# Reading a minibinder interface on a Geobacter tetratricopeptide repeat protein

A tyrosine stands out in this site on a tetratricopeptide repeat protein from Geobacter, offering an aromatic ring and a hydroxyl between a hydrophobic patch and a cluster of charges. Facing it is a helical minibinder of 82 residues.

Target sequence: MKRITDVPNTSKEMQKLYDKFWDESGDFRKLLPEIDAFLQKYPNYVEALVLKARSLMAIGRNNEALKCLKMAKRADRWRLIGRFDEAEIYLDKKKHEESVKVYVEAVKAYAVELKNGMDSYLLCCNSESKEKLKELTQQALADFFAQDEENKPFEKLLGNFMKMKDEFRDN

Starting binder: MKTEEEKRIEKAKKALKKAKKLLKEAKDPKSGGGKPDIGVLIDIELLLLYVVVVTNDVSVLKKAIRVRRKYDIFIEKLGFKQ

This is the structural model for those sequences.
Amino acid sequence: MKRITDVPNTSKEMQKLYDKFWDESGDFRKLLPEIDAFLQKYPNYVEALVLKARSLMAIGRNNEALKCLKMAKRADRWRLIGRFDEAEIYLDKKKHEESVKVYVEAVKAYAVELKNGMDSYLLCCNSESKEKLKELTQQALADFFAQDEENKPFEKLLGNFMKMKDEFRDN
Amino acid sequence: MKTEEEKRIEKAKKALKKAKKLLKEAKDPKSGGGKPDIGVLIDIELLLLYVVVVTNDVSVLKKAIRVRRKYDIFIEKLGFKQ
Repeated sequence: MKRITDVPNTSKEMQKLYDKFWDESGDFRKLLPEIDAFLQKYPNYVEALVLKARSLMAIGRNNEALKCLKMAKRADRWRLIGRFDEAEIYLDKKKHEESVKVYVEAVKAYAVELKNGMDSYLLCCNSESKEKLKELTQQALADFFAQDEENKPFEKLLGNFMKMKDEFRDN
Repeated sequence: MKTEEEKRIEKAKKALKKAKKLLKEAKDPKSGGGKPDIGVLIDIELLLLYVVVVTNDVSVLKKAIRVRRKYDIFIEKLGFKQ
């Protein structure tokens, strides 16, 4: 099934909006109309909806931001972008159970994506430091996903991670 | 004498503090405005995952949400897609 975000490539226009968002002198009130103009041309552009939500959050308009994040989720339910923004909005509204639920689910989903992206990246590594990182990370993530989620796999993953950190501690 | 839960909470707080420190260092101009090493980004991700796995403490998780969002926005700035 074709995703709703399969419109013609507009990454250059979207990148200009990102550049303005990252600009430390940025004026989010001025940026919002530019994002809206972009969304008039591309109404379901997930990254633009999330950038609008973040701009609204920056000026305290959290309820409007949450609506944008829900629109982004409807536009492509497979995208995880915006989930931590949603968690922060719930946290700001003191809805702690909703915040923690959204956060934990997003962290678990990103761990799956981290493993997949790292497998692809590490297959191309040819340096000793990247090979060592590949070995430690792949083993830790493989243990995390290969065994039952509730028991020893979590402890083993974190134990391996903590041992790795101790081996690189300052002398 | 600390319980097992108190020990896990203390380890989670330490991991979160280190993740926050690494994120601040990755963003600092002292690195020449350059891009942080991928290993540093993976360390931050794993430290934030560790916090979620080892504790249900609401106070710690609320702080972790703030740090994770900042990390998420930063890696998007670096061009890593989600």

All structures and binding effects here are computed estimates that only experiments could confirm.

The tyrosine is the target's Y103. Binder helix 2 covers the hydrophobic surface around target V107 and F161, while helix 3 runs past Y103 toward the charged R54, D85 and E88. Every replacement is in the binder, and each mutant is compared with the baseline, the best design so far.

## R68Q

R68Q is evaluated for its predicted effect on binding, and the call is favorable. The arginine lies against target F84 and Y103. Glutamine keeps that contact and adds a hydrogen bond to Y103, so a shorter, neutral polar group may suit this aromatic spot. Although the binder moves and its Y50 leaves target L158, this mutant becomes the baseline.

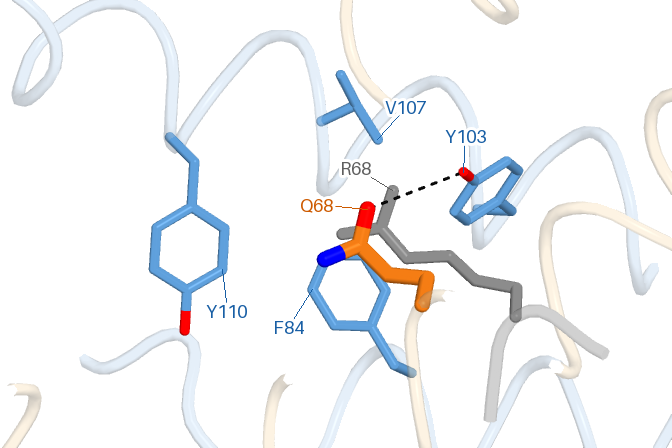
R68Q beside target F84, Y103, V107 and Y110, with the old side chain gray, the new one orange and target residues blue. These views use one predicted model apiece and draw its polar contacts as dashes; a bond that most other predictions lack is treated as absent in the text.

## D43E and I73E

On this prediction, D43E with I73E would make binding weaker. Neither acid at binder position 43 holds a consistent contact. Position 73 trades target R54 for W22, and the glutamate forms no salt bridge. As the binder repositions, it gains contacts elsewhere, but its R66 and R69 lose packing with target E88 and M57, respectively. A charge beside the tryptophan may be costly, though neither replacement is tested alone. Both are dropped.

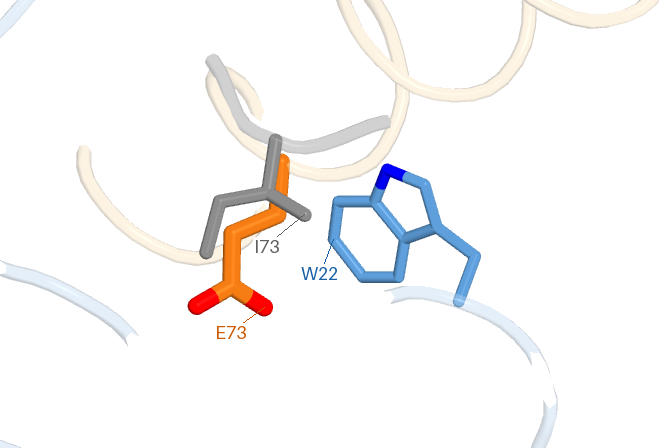
I73E near target W22, with the old binder superimposed on the new pose.

## I65V

Predicted binding under I65V is improved. The isoleucine nestles among target A87, E88, L91, S99 and Y103. Valine, one carbon smaller, keeps all but S99, and the binder settles differently. Perhaps this niche is snug enough to prefer the smaller branched side chain. V65 joins the baseline.

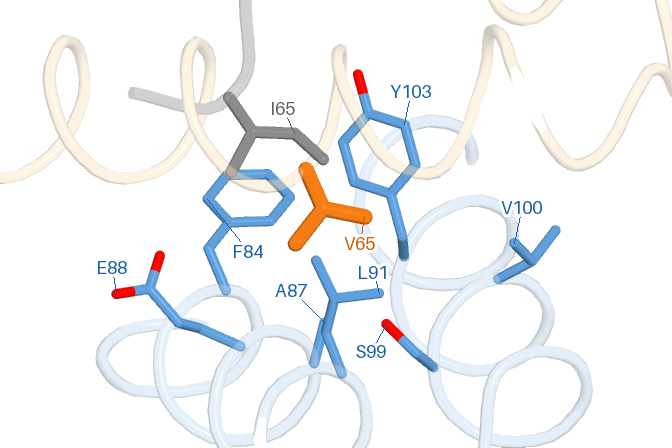
I65V among target A87, E88, L91, S99 and Y103.

## I38M, K62H and E76R

For I38M, K62H and E76R together, the computed call is strongly unfavorable. Binder M38 reaches target Y121, where isoleucine only grazed L133, and H62 keeps the lysine's contacts with target L91 and H96. R76 stays against target I81 and meets Y18, but gives up the salt bridge to R54 and brings positive charge near R79. That reversal is a plausible culprit, though it is not isolated. The baseline stands.

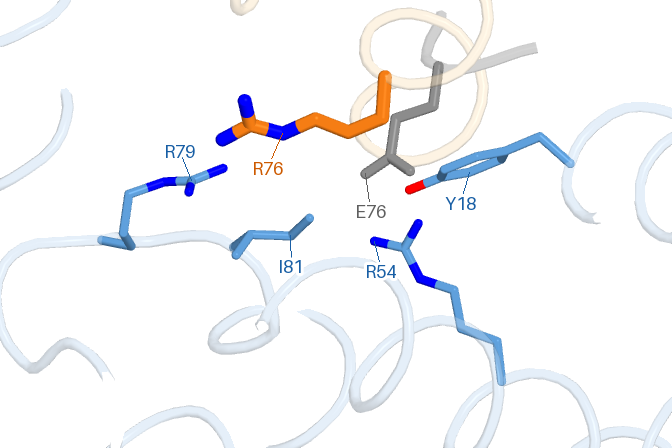
E76R with target Y18, R54, R79 and I81.

## V65M and F80I

V65M with F80I is expected to make binding much weaker. No reliable bound arrangement emerges, so there are no new contacts to read. In the baseline, V65 is closely surrounded, whereas F80 just brushes target Q15, Y18 and W22. A long methionine might crowd the niche at 65, but F80I could also contribute. Neither is kept.

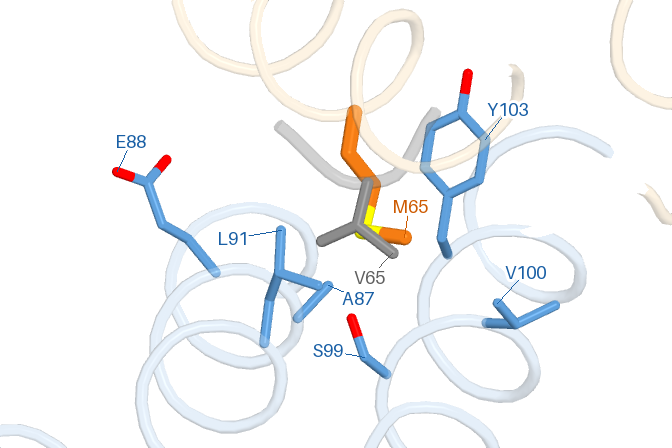
V65M with target A87, E88, L91, V100 and Y103.

## I73L

Binding under I73L is predicted to improve. Isoleucine touches target R54, while leucine reaches both R54 and W22. Moving the branch outward probably lets the side chain bridge the tryptophan ring and the arginine's hydrocarbon stem. Binder L49 loses target F161, but L73 is carried forward.

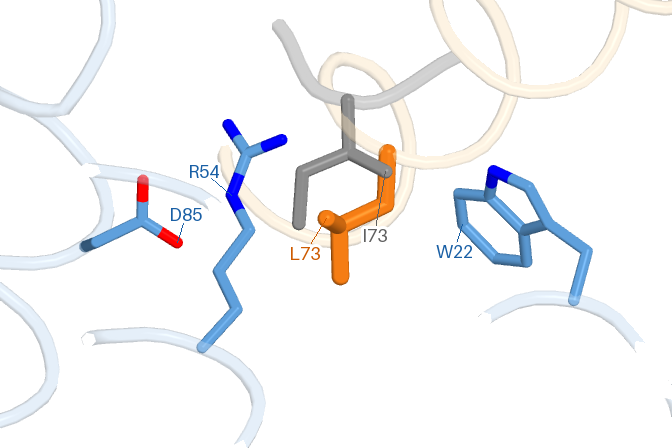
I73L beside target W22, R54 and D85.

## L61G

The prediction for L61G is strongly unfavorable. Leucine rests against target V100, and glycine barely reaches V100 or Y103. The binder shifts, bringing its V58 against target H96 and breaking the hydrogen bond from its Q68 to Y103. Glycine removes hydrophobic bulk and tends to loosen helices, and either could explain the loss. L61 stays.

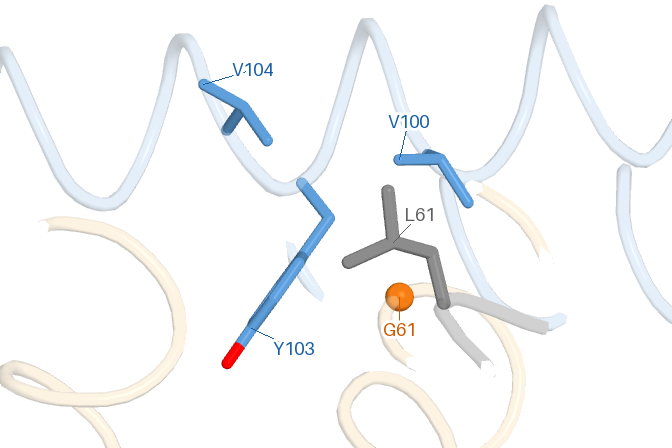
L61G near target V100, Y103 and V104.

## L49I

On this prediction, L49I would make binding about the same. Both isomers only skim target V107, so despite some movement of the binder, little is gained or lost at this position. The baseline keeps its leucine.

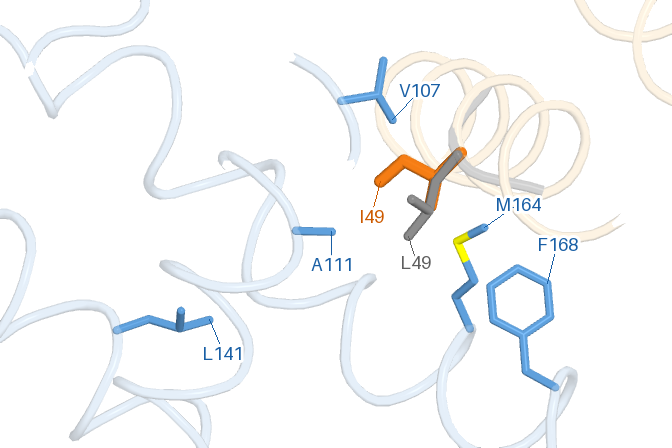
L49I near target V107, A111 and L141.

## I42H, Q68T and F80H

Modelled binding under I42H, Q68T and F80H is improved. Binder position 42 has no consistent partner before or after. T68 retains the contacts with target F84 and Y103, including the hydrogen bond. H80 meets target Y18, whereas F80 had no stable contact in this baseline, and the repositioned binder brings its L49 against target A111. The new contacts may help, but credit cannot be divided. All three replacements enter the baseline.

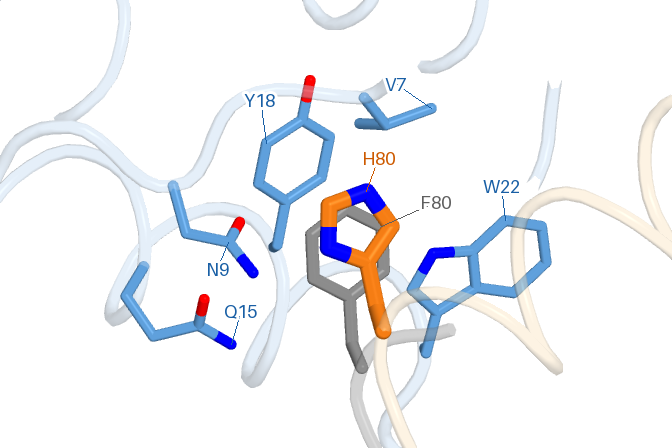
F80H near target Q15, Y18 and W22.

## V58L, K62N and L73R

V58L, K62N and L73R together receive an unfavorable prediction. Binder L58 lies against target H96, E97 and V100, improving on the valine's light touch, and N62 adds a hydrogen bond to H96. R73 keeps the leucine's partners and adds target F21, but sets its charge beside R54. Binder L49 loses target A111, and R69 draws away from target M57 and R54. Repulsion at 73 may outweigh the added contacts, although the replacements are not separated. None is kept.

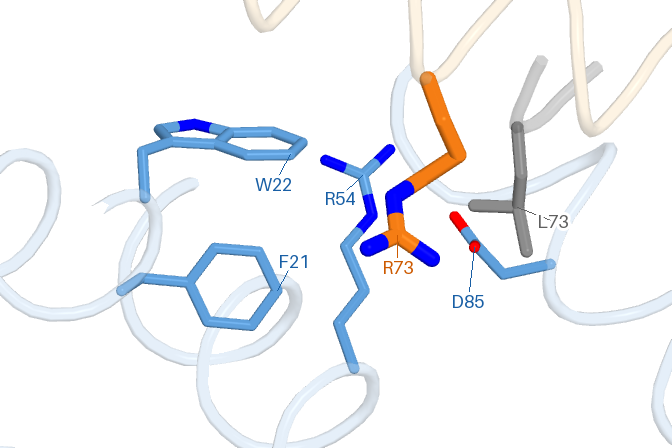
L73R with target F21, W22, R54 and D85.

## L49I and V53G

L49I with V53G is expected to make binding stronger. I49 adds target V107 to the leucine's contact with A111. V53 had no regular partner, and G53 only grazes target F144. Helix 2 reseats, with its E45 hydrogen-bonding to target Y110 and its L46 meeting F161. Since L49I alone was neutral earlier, removing the valine may be what lets the helix settle, but V53G is never tested alone and the baseline has changed in between. Both are carried forward.

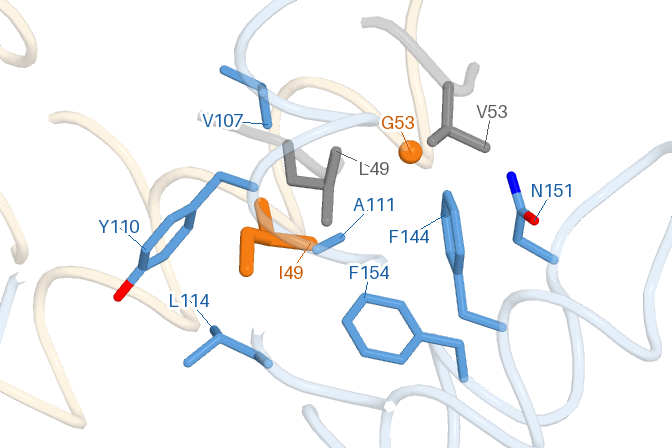
L49I and V53G with target V107, Y110, A111, F144 and F154.

## Y50K

Predicted binding under Y50K is roughly preserved. The tyrosine leans on target F154, while lysine finds no lasting partner. Binder L46 swaps target F161 for A140, and I38 meets target Y121, which may compensate. This aromatic contact appears dispensable, but with no gain, Y50 remains.

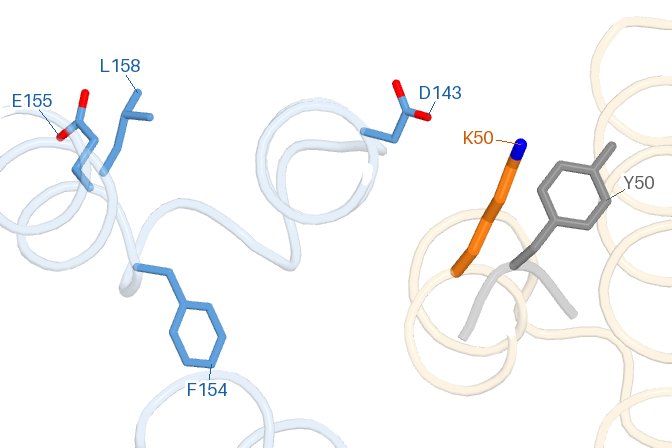
Y50K near target D143, F154, E155 and L158.

## R69M

For R69M, the computed call is strongly unfavorable. The arginine lies along target M57 and F84 and forms salt bridges with D85 and E88, despite the nearby positive R54. With methionine, the complex cannot be modelled with confidence. Methionine offers a long nonpolar chain but no charge, which suggests that pairing with the acids is what matters. R69 is retained.

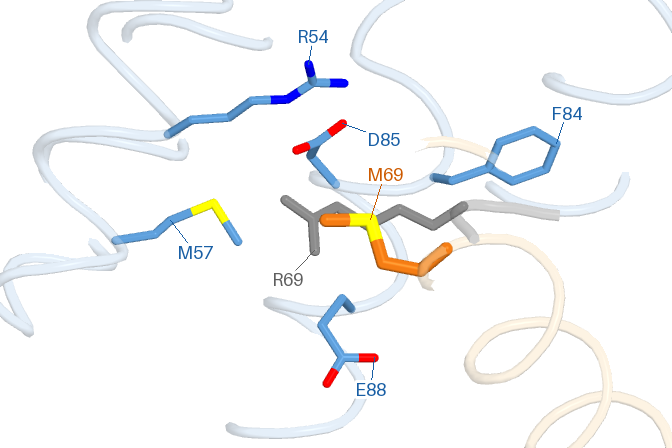
R69M among target R54, M57, F84, D85 and E88.

## V52G

On this prediction, V52G would make binding much weaker. Valine fits against target Y103, V104 and V107, and the glycine mutant yields no trustworthy placement. Unlike its neighbor V53, V52 is well engaged, so removing its side chain probably leaves a hydrophobic gap. V52 stays.

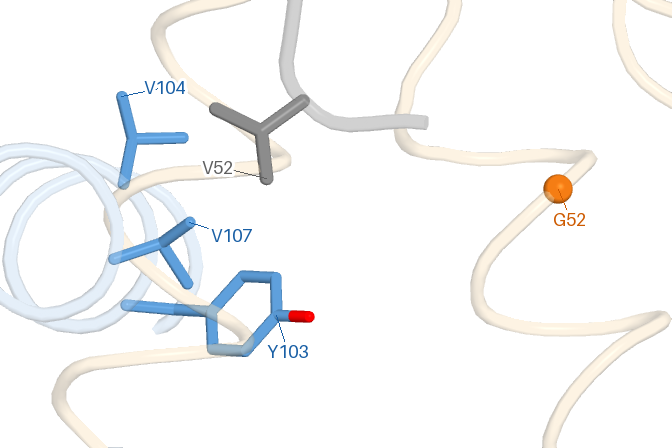
V52G with target Y103, V104 and V107, the mutant superimposed on the earlier design's pose.

## I49K and K62Q

Binding under I49K and K62Q is predicted to be severely impaired. K49 leaves target V107 and A111 for Y110. Q62 keeps target L91 and H96 and adds a hydrogen bond to the latter. Binder E76 gains target W22, but E45 loses its hydrogen bond to Y110 and L46 loses F161. A charge on this nonpolar patch may unseat helix 2, though K62Q could share the blame. Both are discarded.

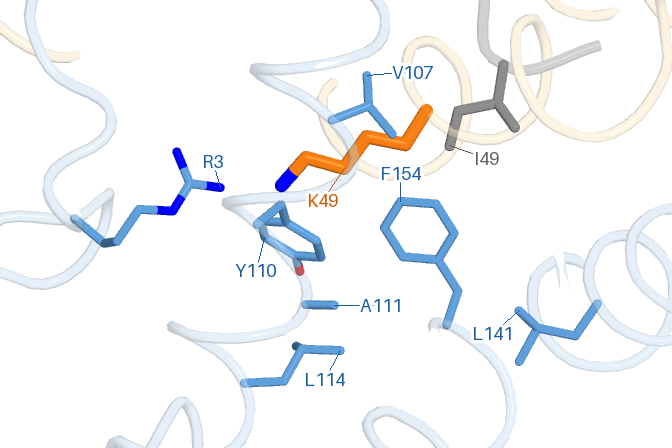
I49K near target V107, Y110, A111 and L114.

## The resulting design

The best design carries I42H, L49I, V53G, I65V, R68T, I73L and F80H. Its modelled interface is confident, and its predicted binding is far better than that of the starting design.

Final binder: MKTEEEKRIEKAKKALKKAKKLLKEAKDPKSGGGKPDIGVLHDIELLLIYVVGVTNDVSVLKKAVRVTRKYDLFIEKLGHKQ

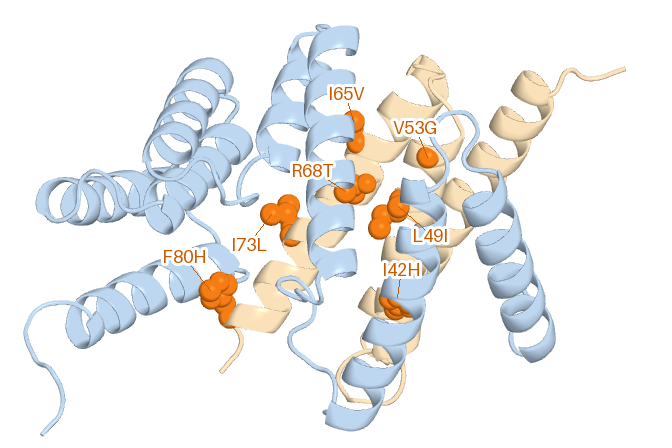
The final complex, with the target pale blue, the binder pale orange and side chains that differ from the start shown as orange spheres.

## What this target wants

The predictions favor hydrophobic side chains around target Y103: binder V52 against Y103, V104 and V107, L61 against V100, and a compact valine at 65. At 68, they favor a neutral polar residue that hydrogen-bonds to Y103. Farther along helix 3, they favor arginine at 69 for target D85 and E88, and leucine at 73 between target W22 and R54. Binder R66 and D72 supply further salt bridges, though neither is tested. On helix 2, the favored combination is a nonpolar residue at 49 with glycine at 53, while Y50 looks replaceable.

The predictions argue against glycine at 52 or 61 and against removing the charge at 69. Less certainly, because these replacements come only in combinations, they disfavor charge at 49 or 73, methionine at 65, arginine at 76 and replacing K62, even when the substitute adds a hydrogen bond.